Client: The target is acyl-CoA thioesterase, with this sequence: MDRHAGADGHDITFRSRRWVRPEDLNANGSLFGGSLLRWIDEEAAIYAILQLGNPRAVTKFISEIDFVSSAVQGDLIEMGLRATGFGRTSLTMRAEVRNMVSRRSILAIDRIVFVSLDENGSPVPHGYSTITYDRDRLPRHPAEGSGRPAGG

The starting minibinder is: SGPRVRLSVEFTDGDILEAVAQGLEADVFLNGKRIHRVRAQNKENLMNGLRLYFRRKIAITPDPRDREALRSLYRRMLDWIRAN

A model of the two together, with the target as the first chain:
Amino acid sequence: MDRHAGADGHDITFRSRRWVRPEDLNANGSLFGGSLLRWIDEEAAIYAILQLGNPRAVTKFISEIDFVSSAVQGDLIEMGLRATGFGRTSLTMRAEVRNMVSRRSILAIDRIVFVSLDENGSPVPHGYSTITYDRDRLPRHPAEGSGRPAGG
Amino acid sequence: SGPRVRLSVEFTDGDILEAVAQGLEADVFLNGKRIHRVRAQNKENLMNGLRLYFRRKIAITPDPRDREALRSLYRRMLDWIRAN
């Protein structure tokens, strides 16, 4: 139920859900587009950090934005991301937002680009070319035993 | 077909960015190549989509003259959309 096939036949996994609350609405009673865009930007950042193993990954730009339909108070929406390309220092992905119950599309964004940055804010190669579904690229947490400290 | 706006800015490096809006769609071109599109079902979402694009573009533009040119273009686009 939480999968939706994309135009190219690749499924997006919808891993995040939000309840549309009264405070999220515009004056017309629909989900405020600014809130929606902020939420998907945040979810895309989380996804990019998992893919690149770098909490310094930042949004370079978001383009090809299609506001397909509205959401209203009480709707449950779900958001999904999927990488579509790995550059040397970058990750390109697409996003979809839909009503969880009806599966009606709300927002489609065909191009979101993140850049992997070093501690000085300069682009740095990340070394990946495939999608991960695990936390295998994240720094090891010190509390997990003999692993290196993340800050070290 | 409804009214249409086309606004442009030349950056300090000679690149030309052009923004076009008509109805509930907007496109952005860099040196004649479309690099962004926003499609919406209402003016509010069209403006929100443009705001997100320009906010990010300004944030990654190092030259302050180019940043101000982008802000000016952005404000003119929104004013036009509100009026039309």
């Amino acid at each position: 139920m939480d999968r939706h096939a994309g135009a190219d036949g690749h499924d997006i996994t919808f891993r995040s859900r939000r309840w549309v609350r009264p405070e999220d609405l515009n004056a017309n009673g629909s989900l405020f587009g600014g809130s929606l865009l902020r939420w998907i930007d945040e979810e895309a950042a989380i996804y990019a950090i998992l893919q690149l193993g770098n909490p310094r990954a930042v949004t370079k730009f978001i383009s090809e934005i299609d506001f397909v339909s509205s959401a209203v108070q009480g709707d449950l929406i779900e958001m999904g991301l999927r990488a579509t390309g790995f550059g040397r220092t970058s990750l390109t992905m697409r996003a979809e937002v839909r009503n969880m119950v009806s599966r009606r599309s709300i927002l489609a964004i065909d191009r979101i680009v993140f850049v992997s940055l070093d501690e000085n804010g300069s682009p740095v190669p990340h070394g990946y070319s495939t999608i991960t579904y695990d936390r295998d690229r994240l720094p090891r947490h010190p509390a997990e035993g003999s692993g290196r400290p993340a800050g070290g | 077909s409804g009214p249409r706006v086309r606004l442009s800015v030349e950056f300090t490096d000679g690149d030309i960015l052009e923004a076009v809006a008509q109805g509930l769609e907007a496109d952005v071109f860099l040196n004649g190549k479309r690099i962004h599109r926003v499609r919406a079902q209402n003016k509010e979402n069209l403006m929100n989509g443009l705001r997100l694009y320009f906010r990010r573009k300004i944030a990654i533009t190092p030259d302050p003259r180019d940043r101000e040119a982008l802000r000016s273009l952005y404000r003119r686009m929104l004013d036009w959309i509100r009026a039309n």

Consultant: All structures and binding effects here are computed predictions, with no experimental measurements behind them.

Client: The first round mutates the binder's first helix with Asn45Phe. What happens?

Consultant: Predicted affinity decreases sharply. Asn45 rests against target Phe67, but with phenylalanine the binder has no reliably predicted position on the target. Pairing aromatic rings can be favorable, yet this one may be too bulky or nonpolar for the site. The starting design remains the template, the best version so far, on which the next mutation is made.

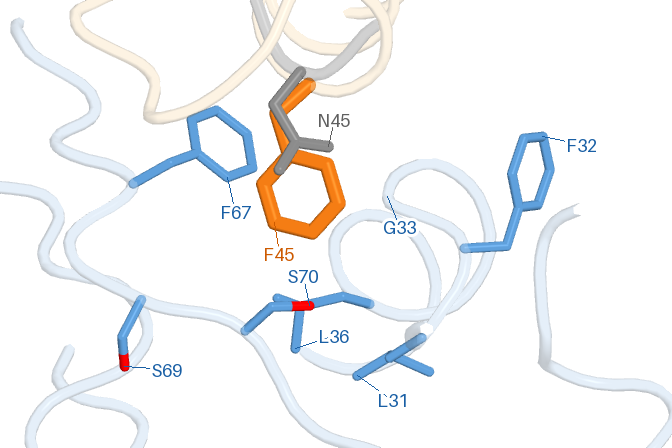
Binder Asn45Phe, with the old side chain in gray, the new one in orange, and target residues including Phe32, Gly33 and Phe67 in blue. Throughout, dashed lines are the polar contacts of just the one model drawn; only those that persist from model to model count as bonds in the text.

Client: What about Arg56Lys, further along that helix?

Consultant: It is expected to enhance affinity greatly, and Lys56 enters the template. Like arginine, lysine forms a salt bridge with target Asp41 and lies against target Thr59. The gains are elsewhere: binder Arg37 adds a backbone hydrogen bond with target Ser63, and binder Asn48 reaches target Gly34. Perhaps the shorter side chain lets the binder settle closer while preserving the charge pair.

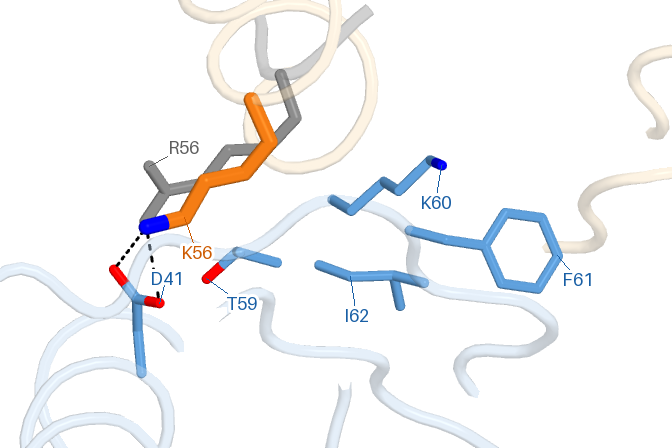
Binder Arg56Lys beside target Asp41, Thr59 and Ile62.

Client: And Ile35Leu, in the binder's fourth strand?

Consultant: Predicted affinity is about the same, so the template keeps isoleucine. Ile35 sits against target Phe61, whereas leucine only grazes target Phe61, Ile62 and Ser63. The exact shape of this hydrophobic contact seems to matter little.

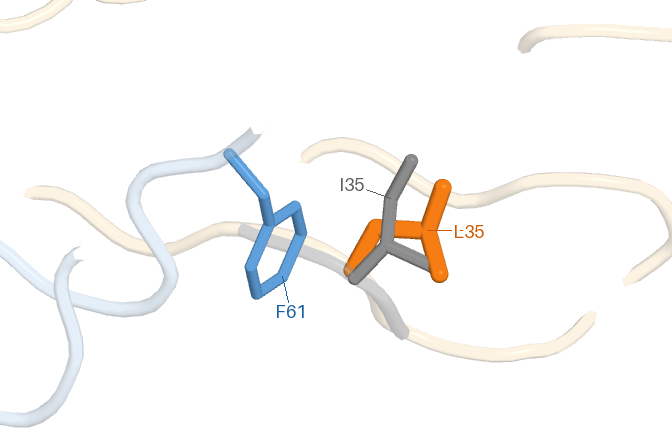
Binder Ile35Leu next to target Phe61.

Client: How does Leu52Lys in the first helix fare?

Consultant: It brings a large decrease in predicted affinity. Leu52 nestles against target Leu37, Asp41 and Ile62, and the lysine variant yields no dependable model of the complex. Although the aspartate offers an opposite charge, burying lysine between hydrophobic side chains probably costs more than a salt bridge could repay. Leu52 stays.

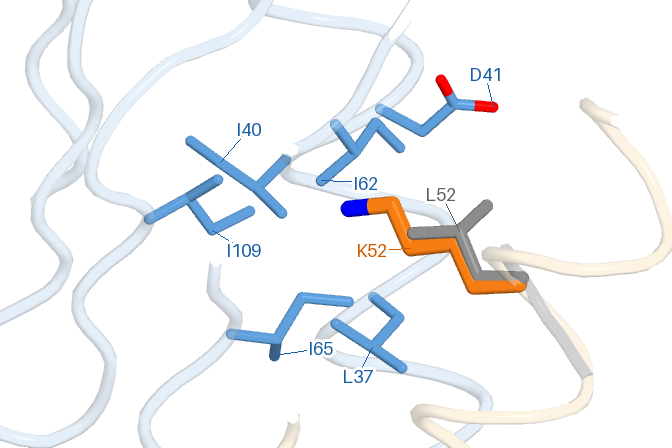
Binder Leu52Lys, laid onto the template's pose, among target Leu37, Asp41 and Ile62.

Client: What does Ala59Glu do in the same helix?

Consultant: It leaves predicted affinity essentially unchanged and is not kept. Neither alanine nor glutamate makes a lasting contact with the target, so the added charge apparently finds no partner there.

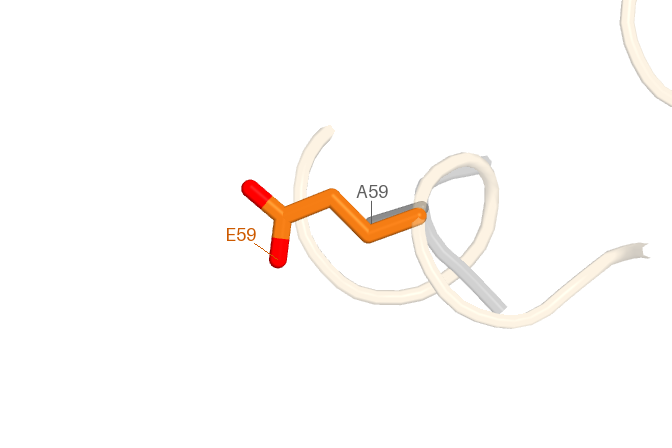
Binder Ala59Glu, with no target residue close enough to be drawn.

Client: Next is Asn48Tyr, also in that helix.

Consultant: No real change in affinity is expected, and the template keeps Asn48. Both side chains lie against target Gly33 and Gly34, although binder Glu44 stops packing against target Asn26 in the variant. Glycines leave the backbone exposed, and the ring can apparently rest on that surface with no net benefit.

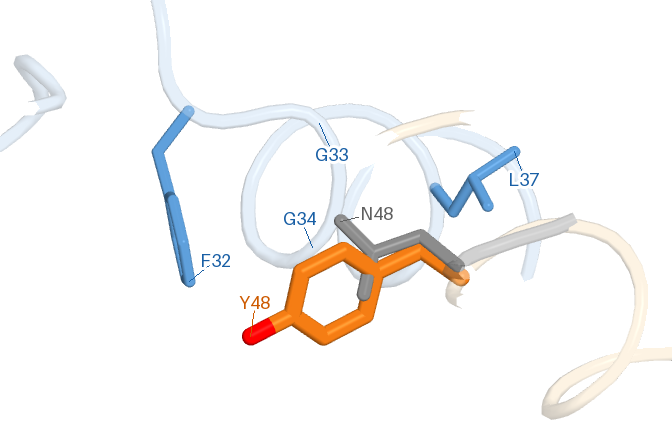
Binder Asn48Tyr with target Phe32, Gly33, Gly34 and Leu37.

Client: Back at binder position 45, what about Asn45Gln?

Consultant: Predicted affinity increases, and Gln45 joins Lys56 in the template. Glutamine keeps the contact with target Phe67 but gives up asparagine's hydrogen bond to the backbone of target Gly33. Binder Glu44 now bonds to that backbone, and binder Gln41 replaces its neighbor Ala40 against target Phe67. The longer amide may help by letting the residues around it fit better.

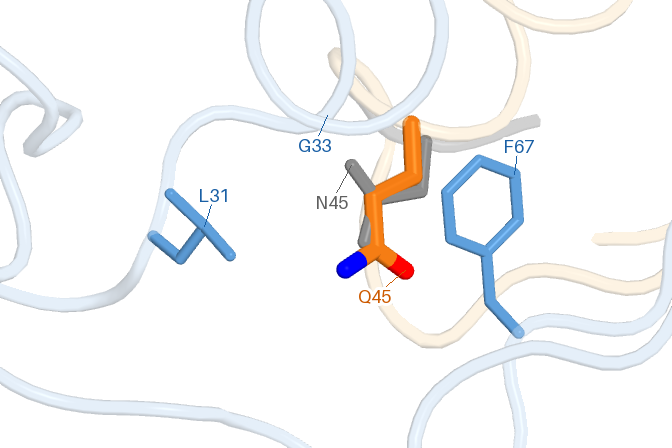
Binder Asn45Gln near target Leu31, Gly33 and Phe67.

Client: What follows from His36Val in the fourth strand?

Consultant: This mutation is expected to reduce affinity severely, so His36 stays. Histidine hydrogen-bonds to the backbone of target Ile62 and Ser63 and leans on target Ile65. Valine, whose side chain cannot form hydrogen bonds, touches target Phe61 instead. Binder Arg37 also loses its backbone bond with target Ser63, and the salt bridge to target Glu64 passes from binder Arg39 to Arg34. Histidine probably helps align the binder's strand with the target's.

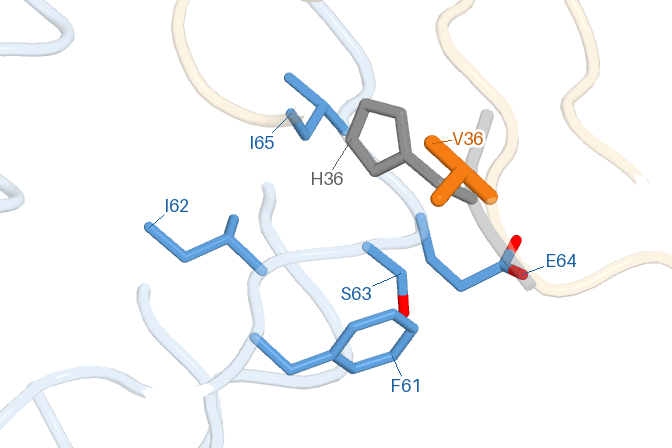
Binder His36Val alongside target residues Phe61 through Ile65.

Client: And Ala40Ile, in the loop after that strand?

Consultant: Predicted affinity falls steeply, and the template keeps alanine. Ala40 only brushes target Phe67, which might suggest a gap to fill, but the isoleucine variant has no trustworthy predicted placement. A plausible reading is that the loop has no room for a branched side chain here.

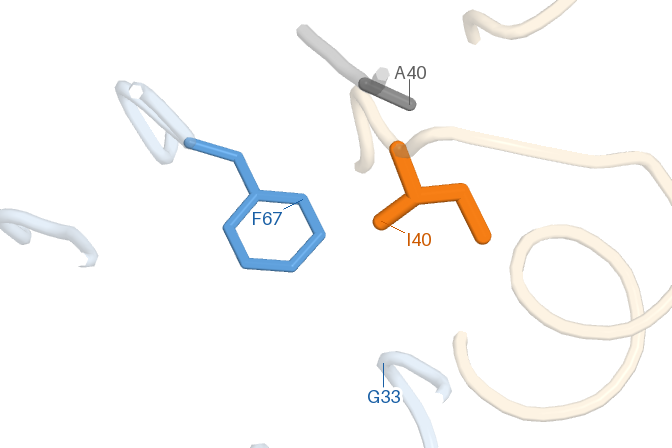
Binder Ala40Ile with target Gly33 and Phe67.

Client: How about Ile60Val in the first helix?

Consultant: Affinity is predicted to hold roughly level, so Ile60 remains. Isoleucine rests on target Lys60, while the shorter valine just skims target Val58, Thr59 and Lys60. Loosening this contact appears to cost little.

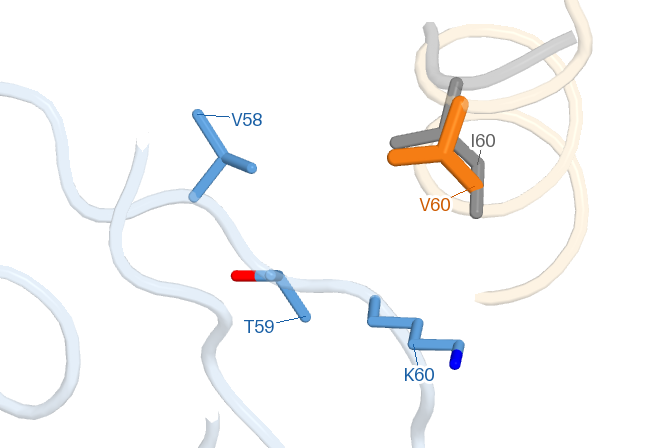
Binder Ile60Val near target Val58, Thr59 and Lys60.

Client: Ile35Leu comes up again, now on the template carrying Gln45. What is the result?

Consultant: Again predicted affinity hardly moves, and isoleucine is retained. This time Ile35 is the one in faint contact with target Phe61, Ile62 and Ser63, while leucine sits against Phe61. The variant also loses the hydrogen bond from binder Gln41 to the backbone of target Val68. Together, the two rounds suggest that either side chain serves.

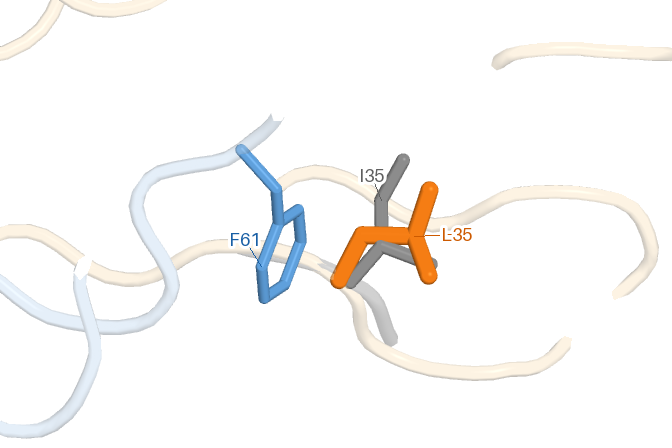
Binder Ile35Leu shown with target Phe61.

Client: What happens with Asn48Ile?

Consultant: A large decrease in affinity is predicted, and the mutation is dropped. In this template Asn48 touches target Gly34, whereas isoleucine spreads across target Phe32, Gly33, Leu37 and Phe67. Its neighbors rearrange: despite some new contacts, binder Gln41 loses its packing against target Phe67 and its hydrogen bond to target Val68, and binder Glu44 leaves target Phe32. Since the larger tyrosine is tolerated, the trouble may be isoleucine's branching close to the backbone.

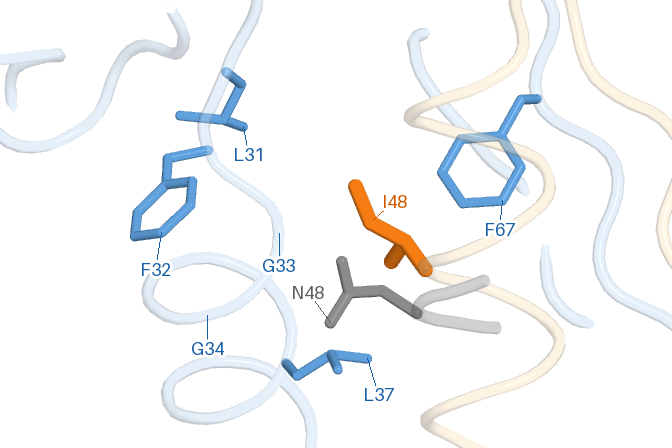
Binder Asn48Ile among target Phe32, Gly33, Gly34, Leu37 and Phe67.

Client: And Gln41Trp, in the loop leading into the first helix?

Consultant: That is expected to reduce affinity greatly, so Gln41 stays. Glutamine hydrogen-bonds to the backbone of target Phe67 and Val68 while also lying against Phe67. Tryptophan covers target Phe67, Ser69 and Ser70 but makes neither bond. Binder Glu44 loses its bond to target Gly33 too, and binder Arg55 its salt bridge with target Asp41. The broader surface seems a poor trade for those polar interactions.

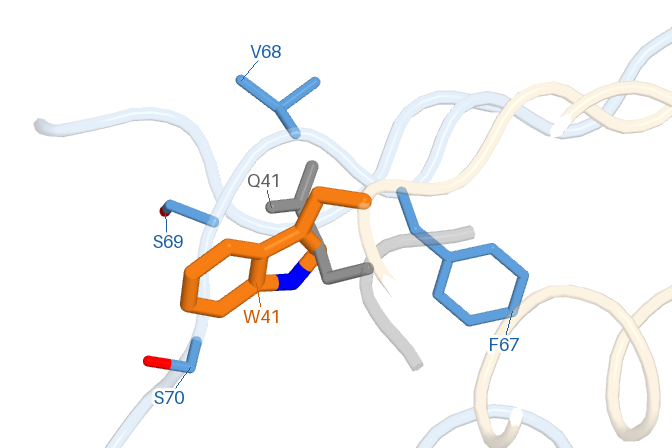
Binder Gln41Trp beside target Phe67, Val68, Ser69 and Ser70.

Client: What about Gln41Tyr at the same spot?

Consultant: Predicted affinity again decreases sharply, leaving the template as it is. Tyrosine lies along target residues Phe67 through Ser70, yet its hydroxyl does not replace glutamine's bonds to the backbone. Binder Glu44 again loses its bond to target Gly33, and binder Asn48 parts from target Gly34. Both aromatic results suggest that this position depends on a slim hydrogen-bonding side chain.

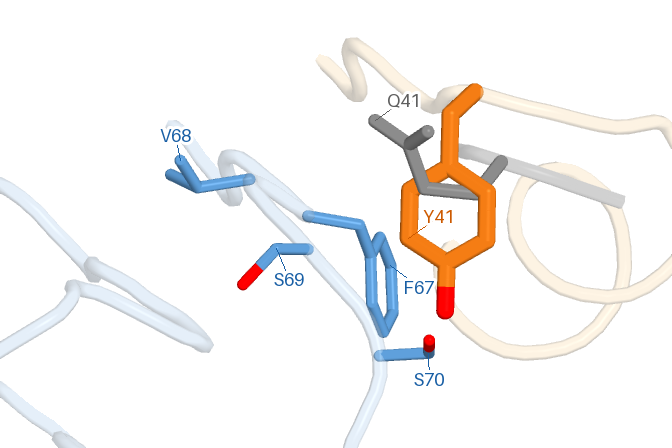
Binder Gln41Tyr with target residues Phe67 through Ser70.

Client: How does Arg39Ile in the fourth strand turn out?

Consultant: It is expected to reduce affinity, though less drastically, and Arg39 is kept. Isoleucine preserves the backbone hydrogen bonds with target Ile65 and Phe67 and the contact with target Asp66, but cannot make arginine's salt bridge to target Glu64. The links from binder His36 to target Ser63 and from binder Arg55 to target Asp41 also go. Positive charge likely adds something beside this acidic stretch that strand pairing alone cannot supply.

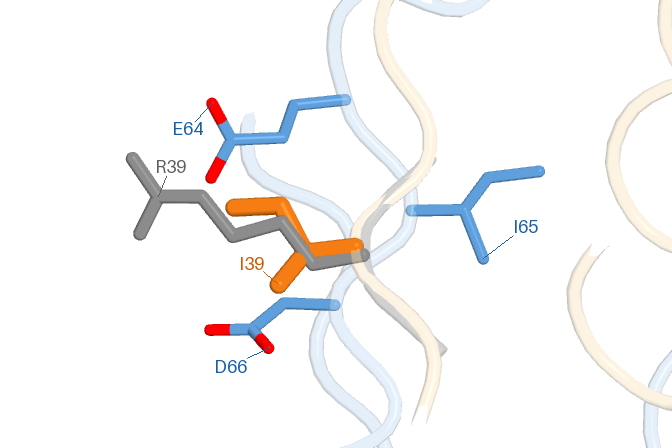
Binder Arg39Ile opposite target Glu64, Ile65 and Asp66.

Client: The next round is Gln45Leu. What does it do?

Consultant: Predicted affinity drops a long way, so glutamine stays. Both residues touch target Phe67, but with leucine, binder Gln41 and Glu44 lose their hydrogen bonds to the backbone of target Phe67 and Gly33, respectively. Binder Arg39 also stops packing against target Asp66. Taken with the phenylalanine result, this suggests that an amide at position 45 supports the surrounding polar contacts in a way that hydrophobic side chains do not.

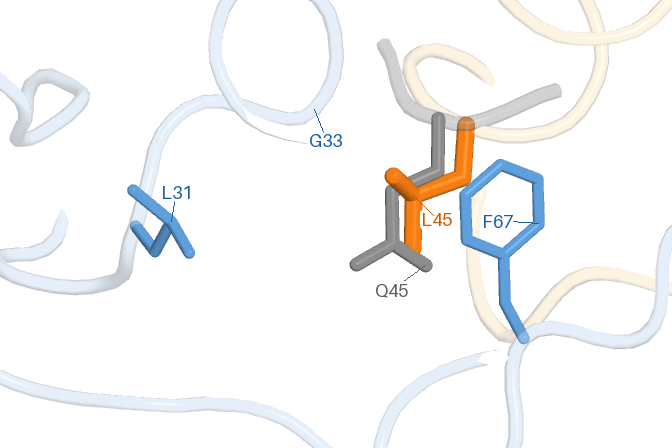
Binder Gln45Leu near target Leu31, Gly33 and Phe67.

Client: And Arg37Glu, in the fourth strand?

Consultant: A major reduction in affinity is expected, and the template retains arginine. Arg37 pairs its backbone with target Ser63 and Ile65 and rests against target Glu64. With glutamate, the predictions settle on no convincing bound arrangement. Its backbone could in principle make the same bonds, so repulsion from target Glu64 is a likely cause.

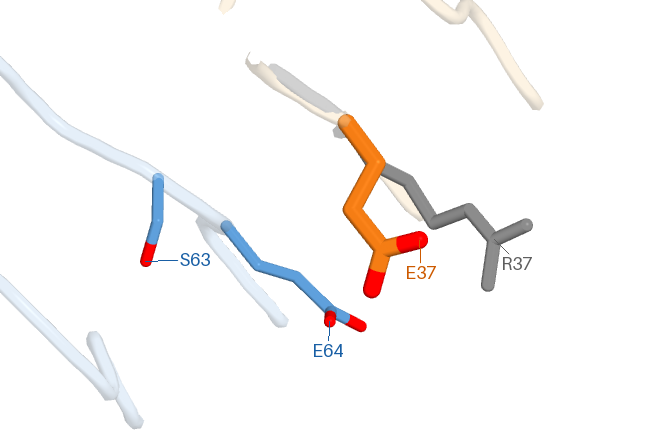
Binder Arg37Glu, laid onto the template's pose, beside target Ser63 and Glu64.

Client: What about Asn48Ala in the first helix?

Consultant: It is expected to enhance affinity, and Ala48 joins Gln45 and Lys56 in the template. Alanine sits on target Gly33, where asparagine touches Gly34. Binder Glu44 trades its hydrogen bond to target Asn26 for one to the backbone of target Gly34, and binder Ile35 closes onto target Phe61. Being small and favorable in helices, alanine may allow a snug approach that tyrosine does not improve and isoleucine distorts.

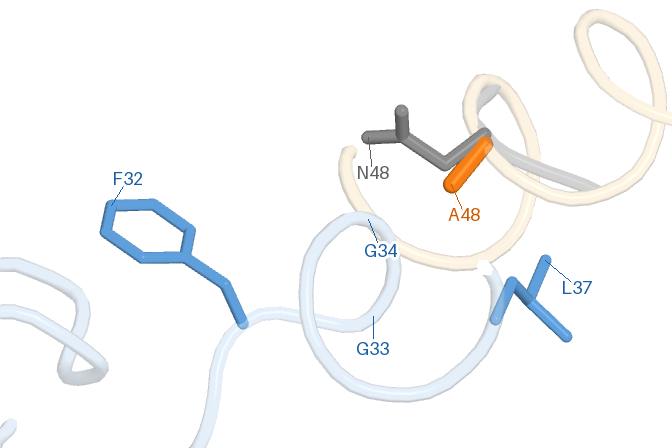
Binder Asn48Ala facing target Phe32, Gly33, Gly34 and Leu37.

Client: And Tyr74Leu, in the binder's second helix?

Consultant: Predicted affinity stays much the same, and Tyr74 remains. Neither side chain has a persistent contact with the target, which fits a position outside the interface.

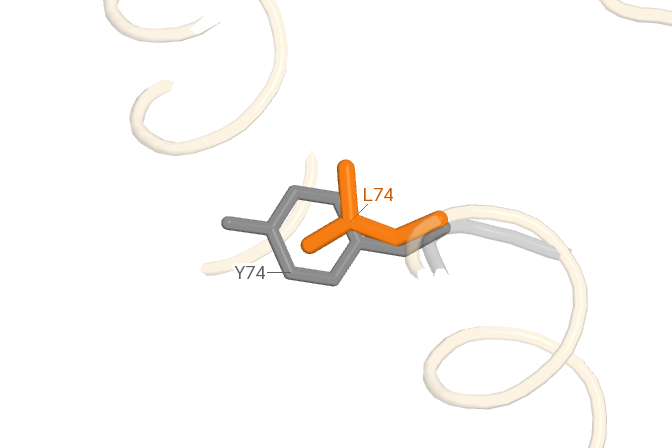
Binder Tyr74Leu, with no target residue near enough to appear.

Client: Which design comes out best overall?

Consultant: The one carrying Asn45Gln, Asn48Ala and Arg56Lys. Its predicted affinity is far higher than the starting design's, and its interface is modelled with confidence.

Its sequence is: SGPRVRLSVEFTDGDILEAVAQGLEADVFLNGKRIHRVRAQNKEQLMAGLRLYFRKKIAITPDPRDREALRSLYRRMLDWIRAN

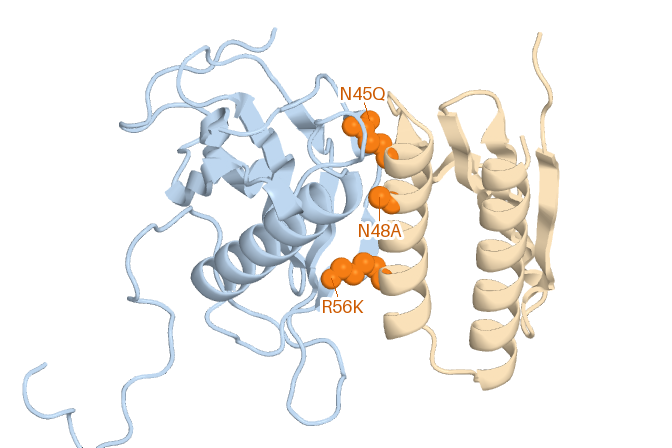
The whole final complex, with the target in pale blue, the binder in pale orange, and binder side chains Gln45, Ala48 and Lys56 as orange spheres.

Client: So what does this target want from a binder?

Consultant: The predictions favor a strand that pairs with the target's backbone from Ser63 to Phe67. Binder Arg37 and Arg39 provide that pairing and bring positive charge alongside target Glu64 and Asp66, while binder His36 adds a hydrogen bond to the target's backbone. Around target Phe67, they favor a small residue at binder position 40 and glutamines at 41 and 45.

Along the binder's first helix, they favor alanine at 48, with Glu44 bonding to the backbone of target Gly33 and Gly34. Binder Leu52 supplies the hydrophobic contact with target Leu37 and Ile62. Binder Arg55 and Lys56 pair with target Asp41, with lysine strongly preferred to arginine at 56.

On the binder, the predictions argue against valine at 36, negative charge at 37, losing the charge at 39, isoleucine at 40 or 48, aromatic rings at 41, hydrophobic side chains at 45 and lysine at 52. Positions 35, 59, 60 and 74 tolerate the mutations tried. Overall, they favor side chains that fit closely and preserve the neighboring hydrogen bonds over those that simply cover more of the target.